The target was a helix-turn-helix domain protein from Planctomycetia, and the sequence used may represent one domain of a larger protein. Its binding site was mostly helical, with exposed hydrophobic side chains lying among basic ones.

Target sequence: MQNQARSNVLLVNAREAATMLAVSPRKLWAMTFEETPSLPYVRCGRLVRYSPNDLRRWIDVQRKGGDNDE

The binder was a nanobody of 120 residues, which began as: QVQLQESGGGLVQAGGSLRLSCAASGSTFGLILMGWYRQAPGKQRELLASIFSAGPFVYADSVKDRFTISRDNAKNTVYLQINSLKPEDTAVYYCNSVHRISSSTIKDYWGQGTQVTVSS

Folding the sequences together gives this model.
Amino acid sequence: MQNQARSNVLLVNAREAATMLAVSPRKLWAMTFEETPSLPYVRCGRLVRYSPNDLRRWIDVQRKGGDNDE
Amino acid sequence: QVQLQESGGGLVQAGGSLRLSCAASGSTFGLILMGWYRQAPGKQRELLASIFSAGPFVYADSVKDRFTISRDNAKNTVYLQINSLKPEDTAVYYCNSVHRISSSTIKDYWGQGTQVTVSS
């Protein structure tokens, strides 16, 4: 029985972040730079990275303003 | 539509352990993450741990050294191993899944909750 937990990475790249959020890479870029509230990111030189912890917190903010089904 | 079925709660002595399970049935379309929360009487619901559909996991600082989240993708089941239990861990534990429904819409699904009671 393979119960292999992934290591708790500090940052992921944009492609990984898009997959984690179930959006296209193009949509992820729009969420980061074109939309409000902006998706939080970390700049590493010319590179854009994402913290899974920050993505989780961002999702929680969206939940409070989202669908209010019982 | 997604339905979540929790199991594994119960009464346990302090210092003990439980393994909570959450089986998801229905569509996994748009799944972003699954996670575990708890709510003690008179307190706000508290995030404990999350696991993203694509791998990484996040823990609340208060539990990161005692709780472990894991997943069995073949069964669409997420587990929470809760060790070294204390009376203050007494609460209803809820499973949650978060899905992207559209480019701007996220929808939560919640289980009914499973009671964990830790006796001193």
């Amino acid at each position: 029985m393979q119960n292999q937990a992934r290591s708790n990475v500090l940052l992921v790249n944009a492609r990984e972040a898009a997959t984690m959020l179930a959006v296209s890479p193009r949509k992820l870029w729009a969420m980061t730079f074109e939309e409000t509230p902006s998706l939080p990111y970390v700049r590493c030189g010319r590179l854009v990275r994402y913290s899974p912890n920050d993505l989780r917190r961002w999702i929680d903010v969206q939940r409070k303003g989202g669908d209010n089904d019982e | 539509q997604v339905q979540l079925q929790e199991s594994g709660g119960g009464l346990v002595q302090a210092g003990g352990s439980l393994r909570l399970s959450c089986a998801a049935s229905g569509s996994t379309f748009g799944l972003i993450l699954m996670g575990w929360y708890r709510q003690a009487p008179g307190k706000q619901r508290e995030l404990l741990a999350s696991i993203f559909s694509a791998g990484p996991f996040v823990y609340a600082d208060s539990v990161k050294d005692r709780f472990t989240i894991s997943r069995d993708n073949a069964k669409n089941t997420v587990y929470l191993q809760i060790n070294s239990l204390k009376p203050e861990d007494t609460a209803v534990y809820y499973c949650n899944s978060v899905h992207r429904i559209s480019s701007s819409t996220i929808k939560d699904y919640w289980g009914q909750g499973t009671q964990v009671t830790v006796s001193s």

All structures and shifts in binding described here were computed from modelled interfaces, and none was measured. Residues are numbered sequentially along each chain, without an antibody scheme.

In the starting model, binder F52 in CDR2 lay against target M20, P52, L55 and R56. That arginine also met binder L33 and L47 and formed hydrogen bonds with binder Y37 and S50. In CDR3, R100 hydrogen-bonded to the backbone of target L21, and D108 paired with target R63. Each step altered the template, meaning the best design up to that point, and was compared with it.

The first step, K107->R, left predicted affinity about where it had been. Neither lysine nor arginine at this CDR3 position kept a lasting contact with the target, so exchanging one positive side chain for another had little to act on. The starting design remained the template.

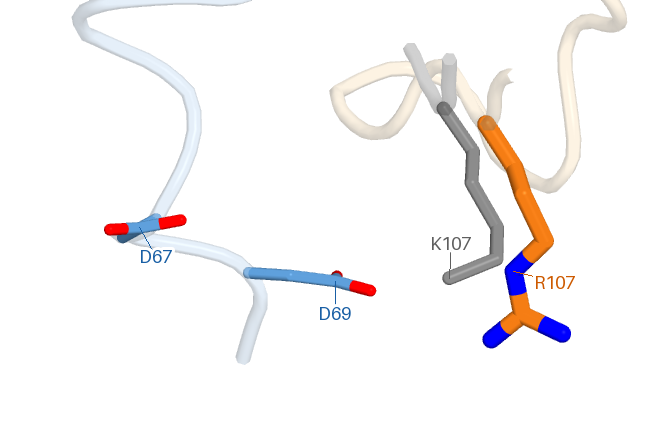
K107->R is shown with target D67 and D69, with the old side chain in gray, the new one in orange and target residues in blue. Dashes in these pictures mark polar contacts in a single prediction; only those that persist from model to model count as bonds in the text.

S103->D was favored by the calculation. The serine, in CDR3, had only grazed target K27, whereas the aspartate settled against it. A carboxylate near a lysine offers electrostatic attraction, which plausibly explained the gain, although no salt bridge was modelled. Binder F52 lost its contact with target P52 along the way. D103 entered the template.

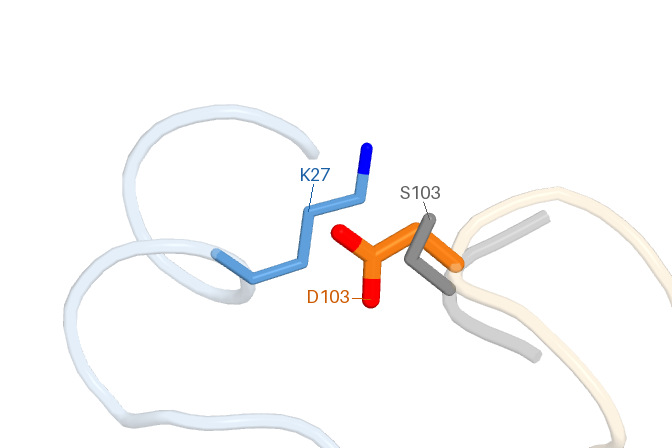
S103->D is shown beside target K27.

With S104->D, one residue further along, predicted affinity fell sharply. The serine had made no consistent contact, and the variant could not be placed reliably on the target, so no contact accounted for the loss. An acid next to binder D103 may have disturbed the loop in this sequence context. The change was dropped.

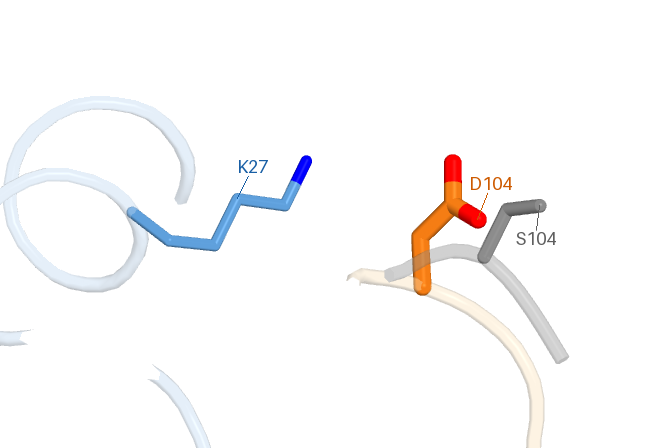
S104->D is laid onto the template's pose, with target K27.

S50->Q + F52->W + G55->T + R100->I came out far behind in the prediction. In the template, binder S50 had bonded to target R56, and F52 had rested on target M20, L55, R56 and I59. Binder R100 had held the backbone of target L21 while lying along A22 and V23, and only G55 had lacked a regular partner. The variant yielded no trustworthy complex. Larger residues at 50 and 52 could have crowded the site, and an isoleucine side chain cannot donate a hydrogen bond, but these effects were not separable. None of the changes was kept.

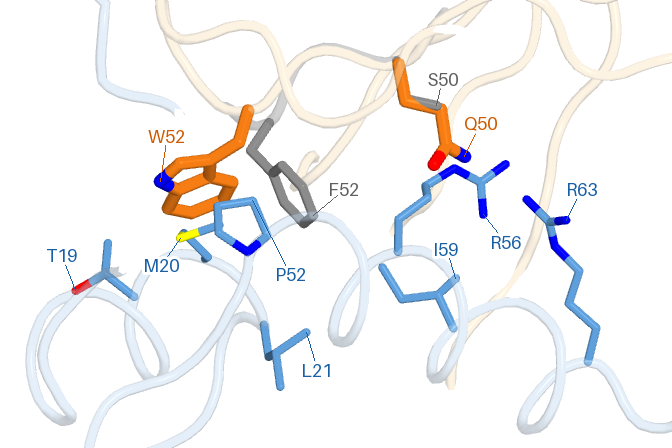
F52->W and S50->Q are overlaid on the template's pose, among target residues including M20, P52, R56 and I59.

Predicted affinity rose with T105->R, which was carried forward. Neither residue at this CDR3 position engaged the target steadily, but binder R100 gained a hydrogen bond to the backbone of target A22. The benefit was therefore probably indirect, perhaps a small adjustment in how the loop presented R100.

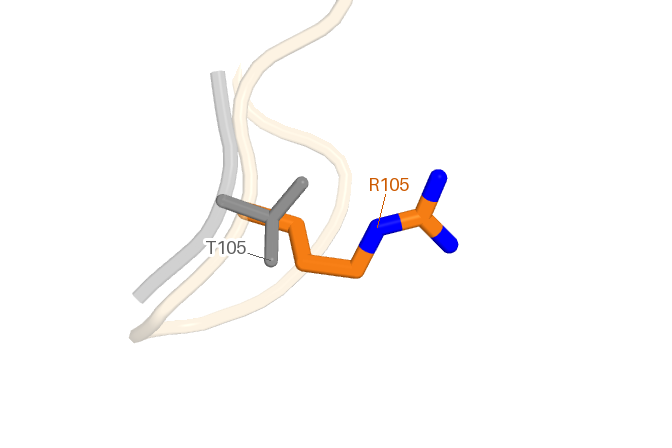
T105->R is shown with no target residue near enough to draw.

The calculation strongly disfavored F52->Y + R100->Q, and the template stood. Binder F52 had occupied the largely nonpolar patch around target M20, L55 and I59, while R100 had bonded to the backbone of target L21 and A22. No dependable binding arrangement emerged for the variant. Tyrosine brings a hydroxyl that is costly to bury without a partner, and glutamine lacks the reach and charge of arginine. Either could have been responsible.

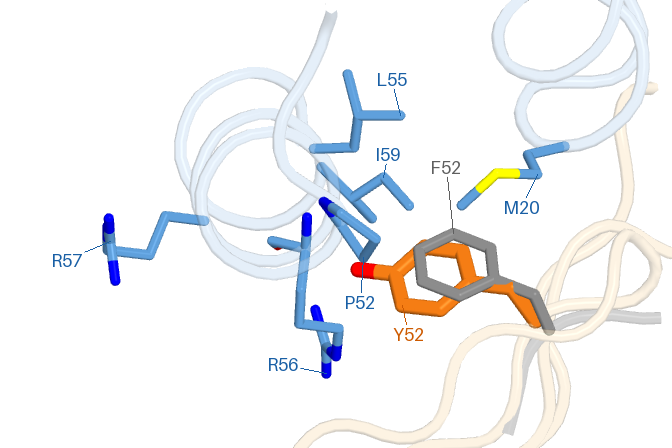
F52->Y is superimposed on the template's pose, near target M20, P52, L55, R56 and I59.

For I32->V + F52->V + V58->Y + D103->E, predicted affinity fell steeply, and the set was discarded. Binder I32 had touched target L21, F52 had covered the nonpolar patch, V58 had fitted against target P52, N53 and R56, and D103 had met target K27. The variant's position was too uncertain to assign new contacts. Valines at 32 and 52 would have removed hydrophobic surface, while tyrosine at 58 might not have fitted where a small branched residue had sat. Glutamate at 103 kept the charge but lengthened its tether.

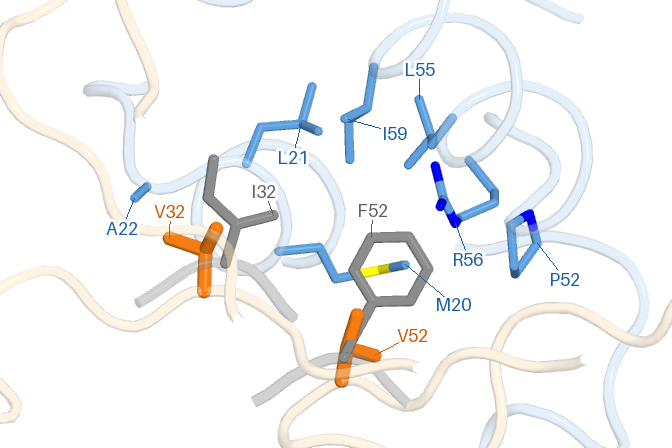
F52->V and I32->V are laid onto the template's pose, with target residues including M20, L21, L55 and I59.

S50->D + F57->W + D103->M + I106->L came out behind in the prediction. Binder D50 replaced the serine's hydrogen bond to target R56 with a salt bridge, and M103 lay against target V23 as well as K27, though without a complementary charge. Binder W57 lost the packing and backbone hydrogen bond that F57 had made with target S7, and residue 106 moved from target R63 to Q62.

The whole binder shifted as well. Its I32 reached target I59 and its V98 reached target R63, but L47 and V58 came away from target R56, and V58 also left target P52. An attractive new ion pair thus did not ensure a better predicted interface when the surrounding packing changed. The template was retained.

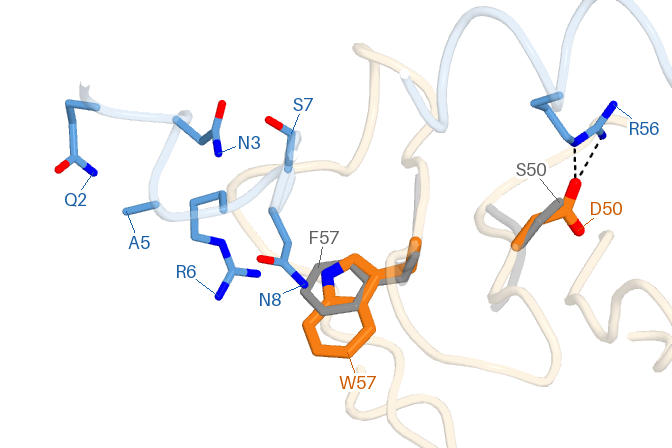
F57->W and S50->D are shown with target R56 and N-terminal target residues including R6, S7 and N8.

I32->R + L33->A + F57->L + I106->V was heavily disfavored by the calculation and was not adopted. In CDR1, I32 had leaned on target L21, and L33 on target R56 and I59. Binder F57 and I106 had met target S7 and R63, respectively. With no credible complex to inspect, the cause remained open. Placing a charge against a leucine and cutting L33 back to a methyl group were both likely liabilities.

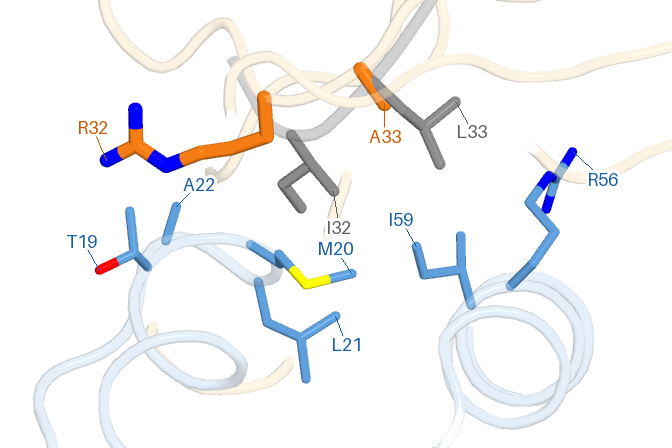
I32->R and L33->A are overlaid on the template's pose, near target M20, L21, R56 and I59.

S104->D was then tried on the template containing R105, and it came out far behind in the prediction. As before, the serine had no stable partner and the variant had no well-defined place on the target. The neighboring arginine had not made the acid acceptable, and the contacts offered no explanation. The template kept S104.

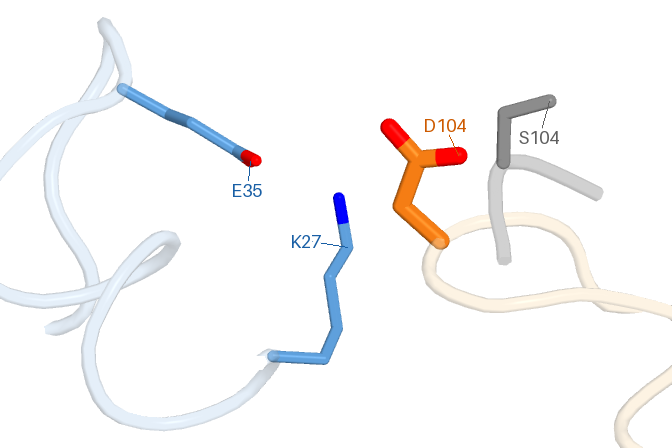
S104->D is superimposed on the template's pose, with target K27 and E35.

Predicted affinity fell with I51->N, so the isoleucine stayed. Neither side chain held a target contact, yet binder L33 parted from target I59 and binder A54 from target M20. This residue at the start of CDR2 usually points into a nanobody's own core, and a polar replacement may have loosened the support beneath the binding loops.

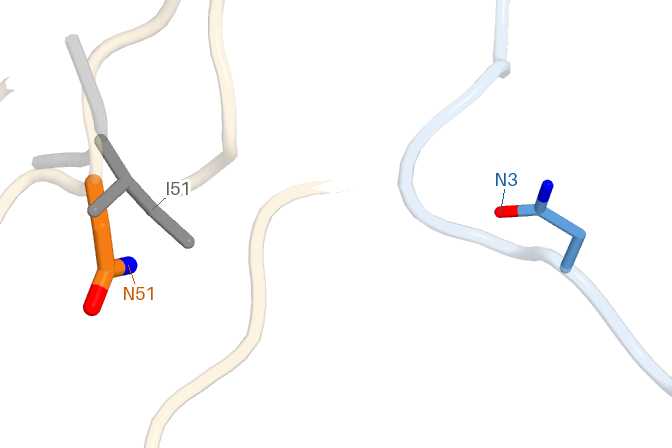
I51->N is shown with target N3.

F52->W, made alone, was strongly disfavored by the calculation. The phenyl ring had fitted among target M20, L55, R56 and I59, and with tryptophan no convincing complex was found. The larger indole was probably too bulky or differently shaped for that space. This isolated result suggested that position 52 could by itself have accounted for the earlier loss involving W52. Phenylalanine was retained.

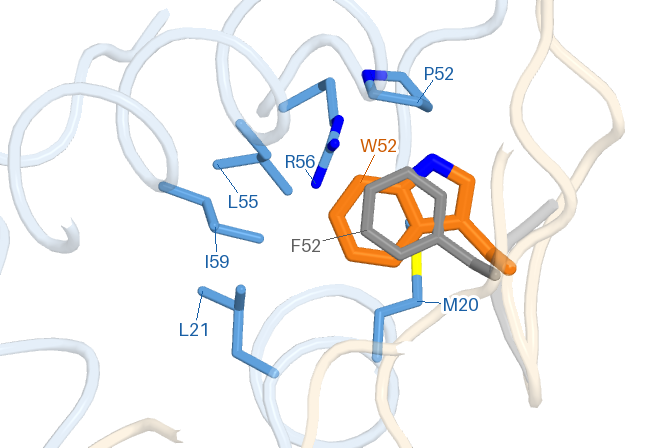
F52->W is shown among target M20, L21, P52, L55, R56 and I59.

V58->H + I106->V brought a large fall in predicted affinity and was set aside. Binder V58 had nestled against target P52, N53 and R56, and I106 against target R63, but the variant could not be positioned with any certainty. A bigger, more polar ring may have suited position 58 poorly, or the shorter residue at 106 may have lost its reach. Neither change was tested alone.

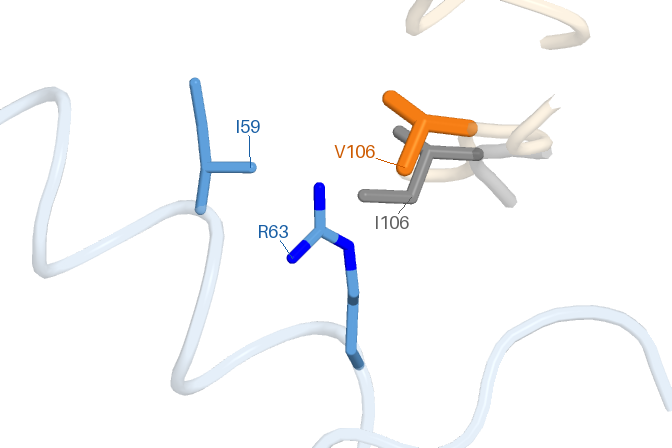
I106->V is laid onto the template's pose, with target I59 and R63.

F57->I + D108->T came out ahead in the prediction, and both changes joined the template. Binder I57 gave up the contacts of F57 with target S7. T108 surrendered the aspartate's salt bridge to target R63 and only brushed target R63, N68 and D69. These losses did not explain a gain, although removing a negative charge near the target's acidic tail may have helped. They did show that the modelled interface could do without both interactions.

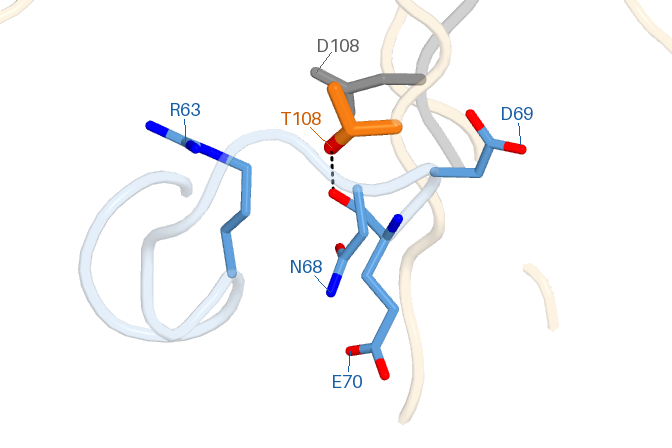
D108->T is shown with target R63, N68, D69 and E70.

On this template, K107->R was neither favored nor disfavored by the calculation. The lysine now lay against target D69, and arginine kept that contact while adding a salt bridge. An ion pair with a probably mobile, solvent-exposed chain end may have been worth little. The template was unchanged.

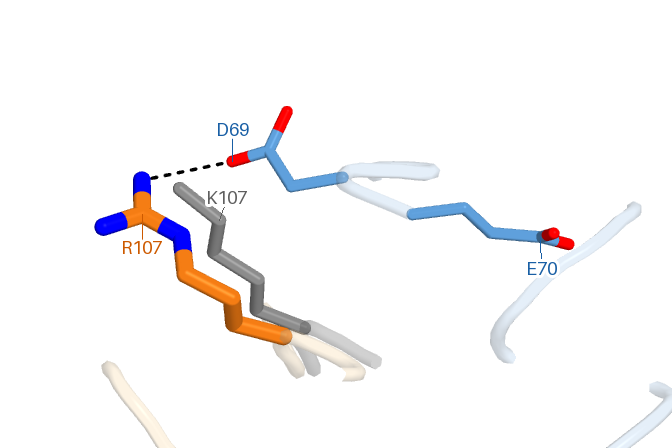
K107->R is shown beside target D69 and E70.

With T28->L + F29->A + S104->D + K107->R, predicted affinity rose, and the whole set was adopted. Positions 28 and 29 in CDR1 had no persistent target contact before or after, and R107 only skimmed target D69, where the lysine had rested. Unlike the unengaged serine, binder D104 formed a salt bridge with target K27, although it also approached the like charge of target E35. The same aspartate had twice been strongly disfavored as a single change, so its effect apparently depended on the surrounding sequence. No member of the set could be credited individually.

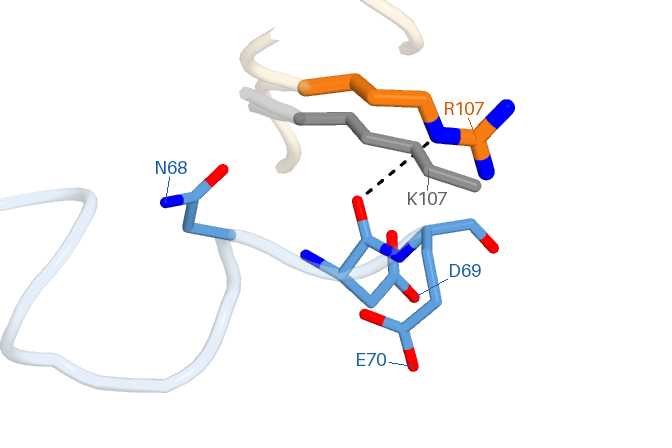
K107->R is shown with target N68, D69 and E70.

That step produced the best design of the series, which was far ahead of the start in the prediction. It carried T28->L + F29->A + F57->I + S103->D + S104->D + T105->R + K107->R + D108->T.

Final sequence: QVQLQESGGGLVQAGGSLRLSCAASGSLAGLILMGWYRQAPGKQRELLASIFSAGPIVYADSVKDRFTISRDNAKNTVYLQINSLKPEDTAVYYCNSVHRISDDRIRTYWGQGTQVTVSS

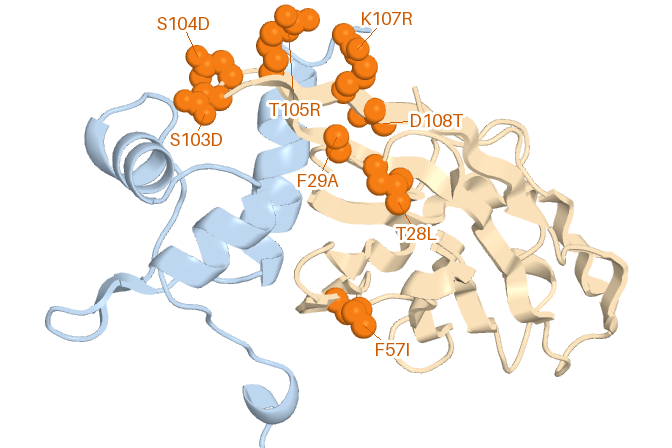
The final complex is shown with the target in pale blue, the binder in pale orange and the side chains that differ from the start as orange spheres.

Against this target, the predictions favored a closely fitted hydrophobic center. Phenylalanine at binder position 52 covered target M20, L55 and R56, supported by aliphatic residues at binder positions 32, 33 and 58 and, indirectly, by I51. Target R56 was held by both nonpolar packing and the hydroxyls of binder Y37 and S50, while arginine at binder position 100 bonded to the backbone of target L21. The case for most of these residues rested on persistent contacts and combined changes, since only 51 and 52 were tested singly.

Around that center, the predictions favored aspartate at binder position 103, facing target K27, and arginine at 105. A second acid at 104 was accepted only alongside the later changes, and salt bridges to target R63 or D69 were unnecessary. The changes to avoid, by the calculation, were a larger ring at 52, a polar residue such as asparagine at 51, and combinations that replaced F52 or R100 or altered the size or polarity of binder residues 32, 33, 50 and 58.